Engineer: The target is a bacterial glyoxalase: MTTESRFGLDRIGQIAINVKDLERATAFYRDALGMRPLFQAPRLAFFDCGGIRLMLSPPEKPEFDHPGSILYYKVDDIKAAHTALRGRGVPFEGEPHVVAQLPAHDLWMAFCRDSEGNLLALMSEVRRAA

The starting antibody Fv, with heavy (HC) and light (LC) chains each numbered sequentially, is: VH: QITLKESGPTLVKPTQTLTLTCTVSGFSLTSYGVHWIRQPPGKALEWLGVILYDGIKIYNAAFMSRLTITKDNSKNQVVLTMNNMDPVDTATYYCARDDGLSVYLDYWGQGTLVTVSS VL: DIQMTQSPSSLSASVGDRVTITCKASQDVYENLAWYQQKPGKAPKLLIYDADSRFTGVPDRFSGSGYGTDFTFTISSLQPEDIATYFCQQYYNFPLTFGQGTKLEIK

Computed backbone of the complex, before any changes:
């Protein structure tokens, strides 16, 4: 195999999530979303999401106080996950539903919001029954 | 092979500034944080501070007014500067790496004893 | 600051004995608790992280358990090379804090 130098961004190191109230958001991500805490610093909280740091922080400047990207979190059983998270107080925008039918599977999604109003989603790739 | 090695003076006079360098090998400072910890003779370990992979610095409030941690990613070096040294600061100083995700300390340097006396 | 209190401060046991050391945090640290071994004149060596996970290369006789504020470290069958001081450490909140240590000696 020839070594070819080809640069591209291919790994997410960390994701920052804008929060208005760090204490409230920390409790939501830990207790409602069930994420494992990594550590807390005076103006930051960090969670483990599949080996990626999720950093909860207030915006440093007003121009950073804007809607962020929507994170789609993979789950094995989206209906069970929806039921469990809703029971913990996570506000969903609706029921889990099929958003795409692909050759090998159906793509399911359910949208919800965190304590700060950020939109996020559950997603699952479900093989169709014969 | 992952290694960290502390270097710098072993004797410092009271009021002087201590500068220690941690030279790392086998990992990138852009992927892992490096912490400084000290151990006074016969006493418990004291965490001093960290510089995380992305450059965020967190200091122990007890030392914050006289402590600075910096790094040079390309030189594989992390530098501790501690001002206004006192005989109570006599300790073995260690640098240690975190796991890149959390902040437990998986690999440690051998340590360097710093004595503060006239 | 989260205070870490170890018990006992020192311990003497025979080869083959089961040894148990406890660590109590003054506040909830969830599972963010590590155990280190420090032999005389040496740097600490990580044994256990996340309360119950063995670090790479650590023998099976070392284990940890606990969650929240109460943690236990166990050596299932003490070996002569296990003479050391053992420290717990919380890493949930800054500053990171260590227990005062438990000195383990062989009879």
């Amino acid at each position: 195999m020839t070594t070819e130098s080809r640069f591209g961004l291919d790994r997410i190191g960390q994701i920052a999530i804008n929060v208005k109230d760090l204490e409230r958001a920390t409790a939501f991500y830990r207790d409602a979303l069930g994420m494992r805490p990594l550590f807390q610093a005076p103006r930051l909280a960090f969670f483990d999401c599949g080996g990626i740091r999720l950093m909860l922080s207030p915006p440093e400047k007003p121009e950073f106080d804007h809607p962020g990207s929507i994170l789609y979190y993979k789950v094995d059983d989206i209906k069970a996950a929806h039921t469990a998270l809703r029971g913990r107080g996570v506000p969903f925008e609706g029921e889990p539903h099929v958003v795409a039918q692909l050759p090998a599977h159906d793509l399911w999604m359910a949208f919800c919001r965190d304590s700060e109003g950020n939109l996020l989603a559950l997603m699952s790739e479900v093989r169709r029954a014969a | 092979q992952i290694t960290l090695k502390e270097s710098g003076p072993t004797l410092v006079k009271p009021t002087q500034t201590l500068t220690l360098t941690c030279t790392v090998s086998g990992f990138s400072l852009t992927s892992y944080g490096v912490h400084w910890i000290r151990q006074p003779p016969g006493k418990a370990l004291e965490w001093l501070g960290v510089i995380l992979y992305d450059g965020i610095k967190i200091y122990n409030a007890a030392f914050m007014s006289r402590l600075t941690i910096t790094k040079d990613n390309s030189k594989n070096q992390v530098v501790l500067t501690m001002n206004n040294m006192d005989p109570v600061d006599t300790a073995t100083y260690y640098c240690a790496r975190d796991d890149g995700l959390s902040v437990y300390l998986d690999y440690w340097g051998q340590g360097t004893l710093v004595t503060v006396s006239s | 600051d989260i205070q870490m209190t170890q018990s006992p401060s020192s311990l003497s046991a025979s080869v083959g004995d089961r040894v148990t050391i406890t660590c109590k945090a003054s506040q909830d640290v969830y599972e963010n608790l590590a155990w280190y071994q420090q032999k005389p004149g040496k740097a600490p060596k990580l044994l256990i992280y996340d309360a119950d996970s063995r670090f790479t290369g650590v023998p099976d006789r070392f284990s940890g358990s606990g969650y929240g504020t109460d943690f236990t470290f166990t050596i299932s069958s003490l070996q002569p090379e296990d003479i050391a001081t053992y420290f717990c450490q919380q890493y949930y909140n800054f500053p990171l804090t260590f227990g005062q240590g438990t000195k383990l000696e062989i009879k």

Analyst: All structures and binding changes here are predictions, not measurements.

Engineer: In the first trial, HC Ser102 grazes the target's Leu38 and Arg53. Is HC S102L favourable or unfavourable for binding?

Analyst: Strongly unfavourable, as predicted. No reliable pose emerges, so contacts cannot explain it. The start remains the working design.

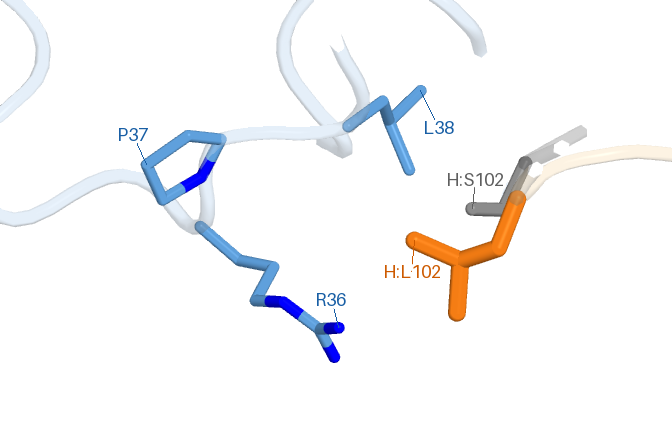
HC S102L near target Arg36, Pro37 and Leu38, with the old side chain gray, the new orange and target residues blue. Only one of the repeated predictions is pictured each time, with dashes for its possible hydrogen bonds; the text follows the consensus of the predictions, so the two can differ.

Engineer: HC Leu52 brushes target Phe39 and Arg53, and HC Asp54 brushes target Gln14. Does HC L52W with D54N leave binding unchanged?

Analyst: No, predicted binding drops sharply. The tryptophan rests on target Phe39, while the asparagine has no steady partner. Despite gains elsewhere, HC Tyr53 loses its packing on target Arg53, and HC Leu101 on target Ile52, suggesting displaced loops.

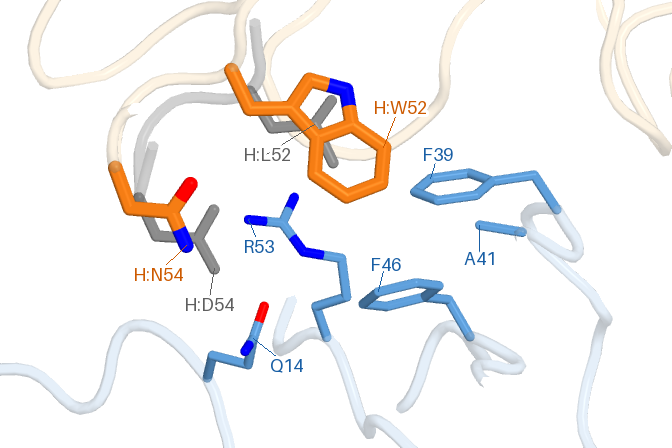
HC L52W and D54N near target Gln14, Phe39 and Arg53.

Engineer: HC Ile56 has no steady contact, HC Asp98 grazes target Arg53, and LC Tyr30 lies against target Pro37 and Arg30, hydrogen-bonding to the latter. Summarise the consequence of HC I56S and D98R with LC Y30E.

Analyst: Greatly reduced binding is predicted, with no dependable pose. Losing the tyrosine's packing may contribute, but no substitution is isolated.

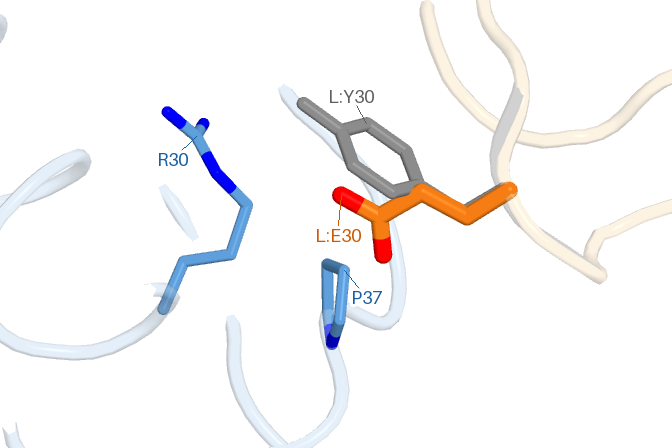
LC Y30E, laid onto the earlier pose, near target Arg30 and Pro37.

Engineer: LC Glu31 salt-bridges target Arg36, while HC Ser102 and LC Tyr91 skim target Leu38. Does binding get worse or better with HC S102P plus LC E31R and Y91A?

Analyst: Far worse, the prediction says. The pose is uncertain, though an arginine facing target Arg36 could be repelled.

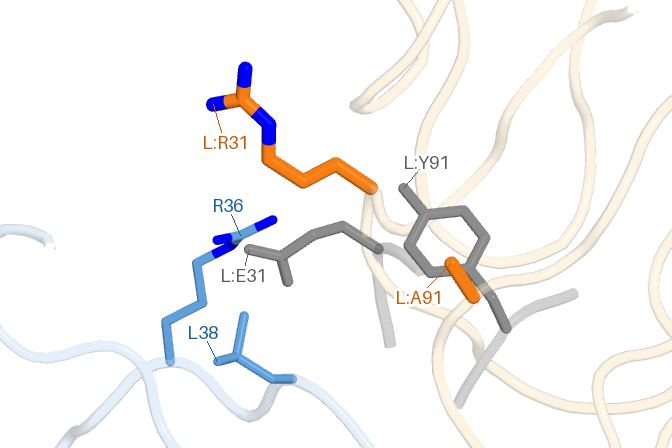
LC E31R and Y91A near target Arg36 and Leu38.

Engineer: State whether HC L52W alone, replacing the leucine beside target Phe39 and Arg53, is favourable or unfavourable.

Analyst: Unfavourable for predicted binding. Tryptophan again meets target Phe39, and the same packing on target Arg53 and Ile52 disappears, perhaps through crowding. The milder drop suggests HC D54N did additional harm earlier.

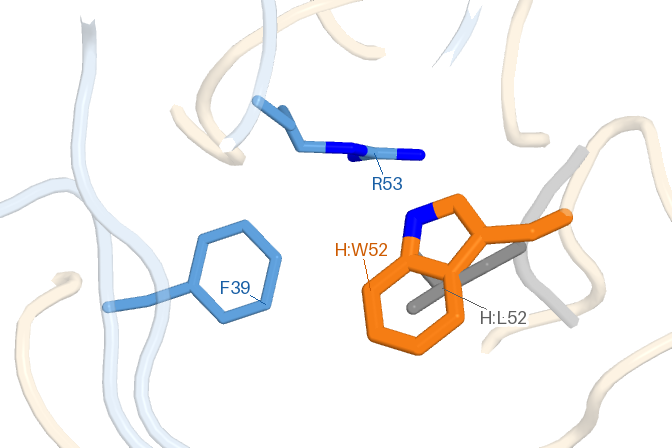
HC L52W near target Phe39 and Arg53.

Engineer: HC Leu101 nestles among target Leu38, Asp48 and Gly51 to Arg53. LC Asn32 hydrogen-bonds to the target backbone at Pro37 and Leu38, and LC Asp50 salt-bridges target Arg36. Does HC L101W with LC N32W and D50W leave binding unchanged?

Analyst: No, computed binding falls steeply, without a trustworthy pose. So much added bulk may not fit, and tryptophan cannot keep the salt bridge.

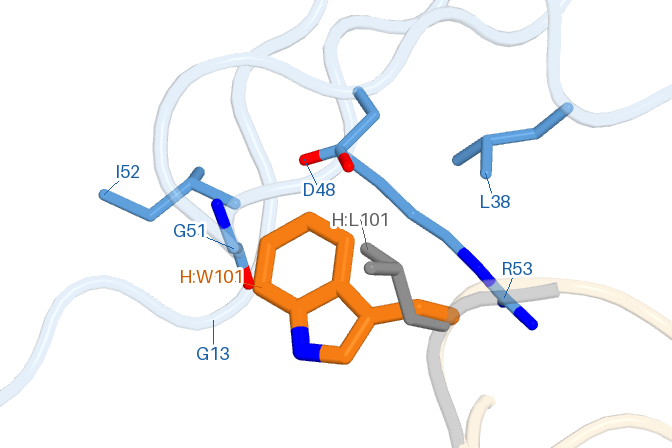
HC L101W, laid onto the earlier pose, near target Leu38, Asp48 and Arg53.

Engineer: HC Asp54 just reaches target Gln14, and LC Asn93 target Gln40. What is the consequence of HC D54H with LC N93T?

Analyst: Reduced binding, as modelled. Histidine finds no steady partner, and threonine only grazes target Gln40. Removing the acid may matter, though the effects are not separated.

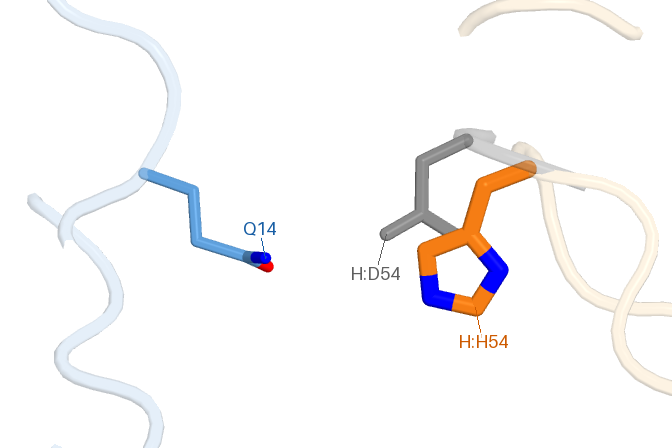
HC D54H near target Gln14.

Engineer: HC Leu52 skims target Phe39, LC Tyr30 covers target Arg30 and Pro37, and LC Phe94 covers target Phe39 and Ala41. Is binding worse or better with HC L52V plus LC Y30L and F94I?

Analyst: Much worse is the expectation. No pose is convincing, but smaller side chains could leave those surfaces poorly covered.

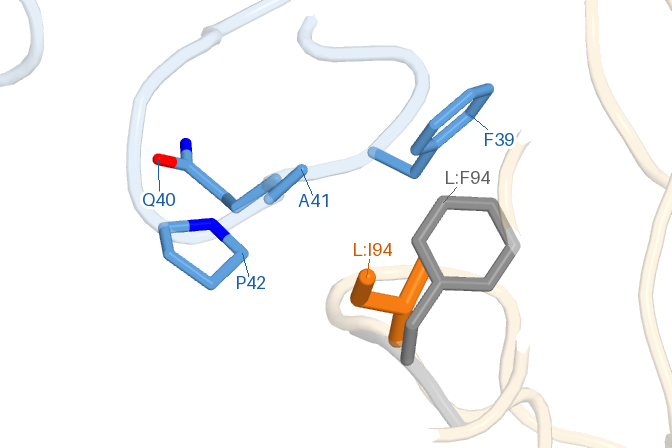
LC F94I near target Phe39 and Ala41.

Engineer: LC Tyr92 lies on target Pro37, Phe39 and Gln40, hydrogen-bonding to the last. LC Phe94 meets target Phe39 and Ala41, while HC Ile56 lacks a partner. Is HC I56W with LC Y92N and F94W favourable or unfavourable?

Analyst: Very unfavourable for modelled binding. Without a reliable pose, lost tyrosine packing and tryptophan crowding are only guesses.

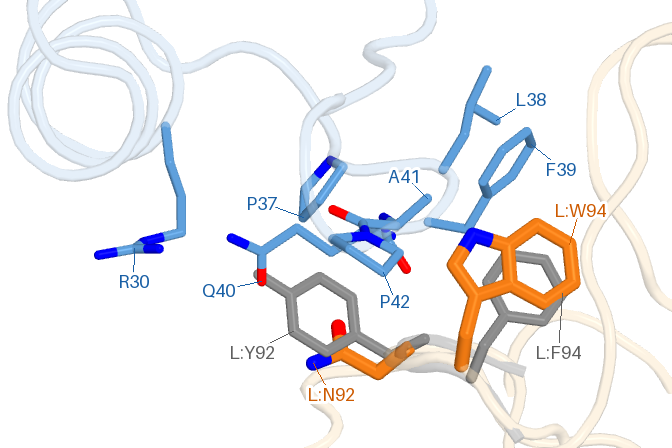
LC Y92N and F94W, laid onto the earlier pose, near target Pro37, Phe39, Gln40 and Ala41.

Engineer: The working design is still the start, with HC Asp54 brushing target Gln14. Does HC D54E leave binding unchanged?

Analyst: No, predicted binding goes up, and this becomes the working design. Glutamate hydrogen-bonds to target Gln14 and salt-bridges target Arg53. Its extra methylene probably brings the charge within reach, whereas asparagine and histidine lack that charge.

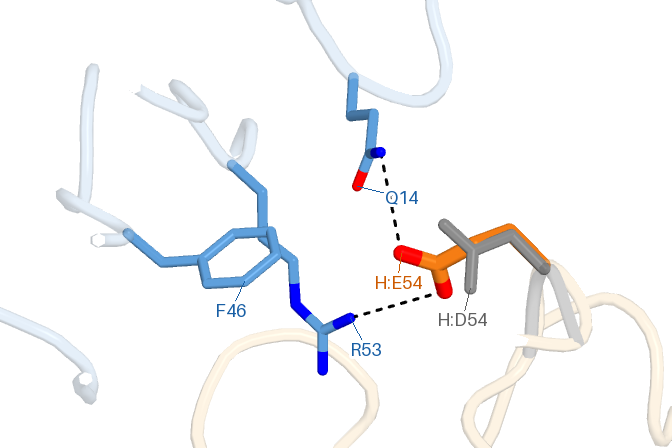
HC D54E near target Gln14, Phe46 and Arg53.

Engineer: HC Tyr53 now hydrogen-bonds to the target's Gln14 and Gly13 backbone and leans on its Arg53. LC Tyr91 grazes target Leu38 and Phe39. Summarise the consequence of HC Y53W with LC Y91H.

Analyst: Enhanced binding is predicted, and both carry forward. Tryptophan spreads over target Gly13, Gln14 and Arg53, while histidine stays peripheral. LC Asn93 gains a hydrogen bond to target Gln40, though backbone bonds to target Leu38 and Arg53 go. The broader ring may help, but either substitution could be responsible.

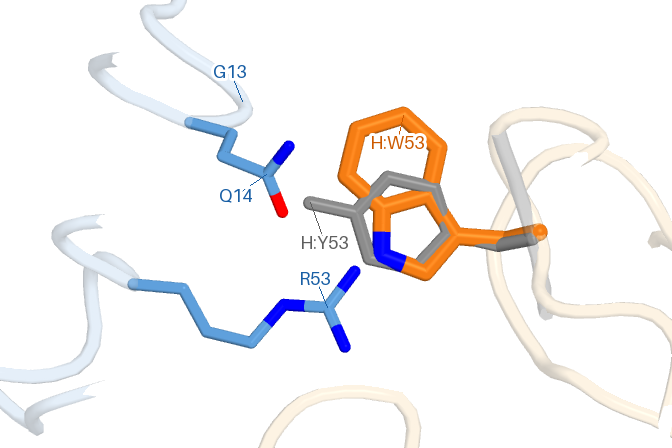
HC Y53W near target Gly13, Gln14 and Arg53.

Engineer: HC Leu101 contacts target Leu38, Asp48, Gly51 and Arg53. LC Asn32 bonds to target Pro37's backbone, and LC Tyr92 spans target Pro37 to Gln40. Does binding get worse or better with HC L101E plus LC N32E and Y92T?

Analyst: Worse, by prediction, so none is kept. LC Glu32 salt-bridges target Arg36, but HC Glu101 sits near the like-charged target Asp48, and LC Thr92 keeps only backbone bonding to target Gln40. Repulsion and lost packing plausibly outweigh the bridge.

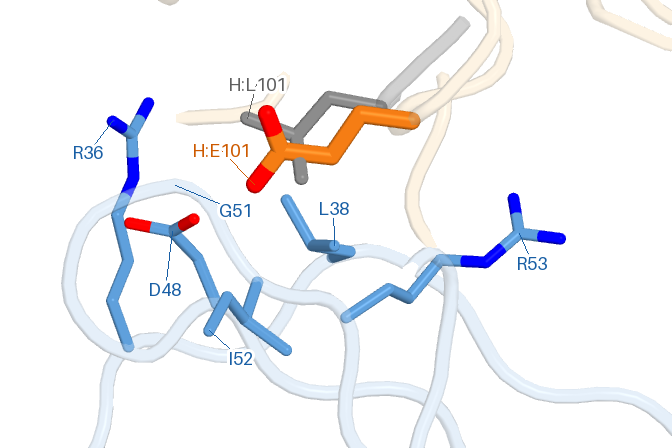
HC L101E near target Leu38, Asp48 and Arg53.

Engineer: HC Leu101 still adjoins target Asp48, LC Asn93 bonds to target Gln40, and LC Phe94 covers target Phe39 and Ala41. State whether HC L101Y with LC N93D and F94L is favourable or unfavourable.

Analyst: Favourable for computed binding, and all join the working design. Tyrosine fills the site, hydrogen-bonding to the target's Asp48, Ile52 backbone and, through its own backbone, Arg53. Aspartate bonds to and packs against target Gln40, while leucine retains the packing and adds backbone bonding there. These gains may outweigh HC Trp53 leaving target Arg53, but no substitution earns sole credit.

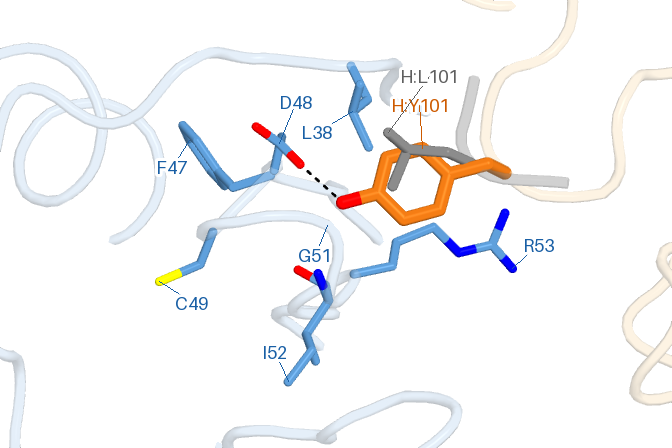
HC L101Y near target Asp48, Ile52 and Arg53.

Engineer: HC Tyr101 bonds to target Asp48 and Ile52, while LC Tyr92 and Leu94 engage target Phe39 and Gln40. Does HC Y101F with LC Y92D and L94E leave binding unchanged?

Analyst: Yes, about unchanged in prediction, so the working design stays. Phenylalanine keeps the packing without the hydroxyl's bonds. Aspartate loses packing but still bonds to target Gln40, and glutamate keeps leucine's contacts and reaches target Pro42. New packing elsewhere on target Leu38 and Phe39 may offset the losses.

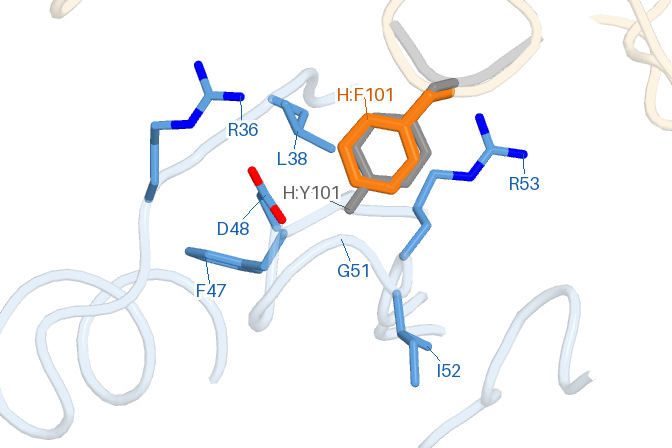
HC Y101F near target Asp48, Ile52 and Arg53.

Engineer: Which design is best overall?

Analyst: The one carrying HC Y53W, D54E and L101Y with LC Y91H, N93D and F94L. It has a confidently modelled interface and is predicted to bind far better than the start: VH: QITLKESGPTLVKPTQTLTLTCTVSGFSLTSYGVHWIRQPPGKALEWLGVILWEGIKIYNAAFMSRLTITKDNSKNQVVLTMNNMDPVDTATYYCARDDGYSVYLDYWGQGTLVTVSS VL: DIQMTQSPSSLSASVGDRVTITCKASQDVYENLAWYQQKPGKAPKLLIYDADSRFTGVPDRFSGSGYGTDFTFTISSLQPEDIATYFCQQHYDLPLTFGQGTKLEIK

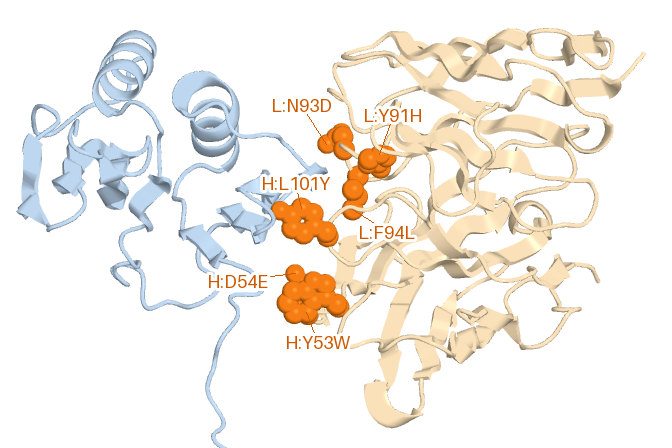
The final complex, with the target pale blue, the binder pale orange and substituted side chains as orange spheres.

Engineer: What does this target want from a binder?

Analyst: The predictions favour glutamate at HC 54 for target Gln14 and Arg53, the only gain isolated to one substitution. They also favour an aromatic at HC 53, and tyrosine, or perhaps phenylalanine, at HC 101 between target Leu38, Asp48 and Arg53.

They support keeping LC Tyr30 on target Arg30 and Pro37, acids at LC 31 and 50 for target Arg36, and LC Asn32 against the target backbone. LC 92 to 94 should hydrogen-bond to target Gln40 and cover target Phe39, with some latitude in side chains.

Avoid leucine at HC 102 and tryptophan at HC 52. Combined substitutions also caution against losing the HC 54 acid, adding several tryptophans together, and placing like charges beside target Arg36 or Asp48.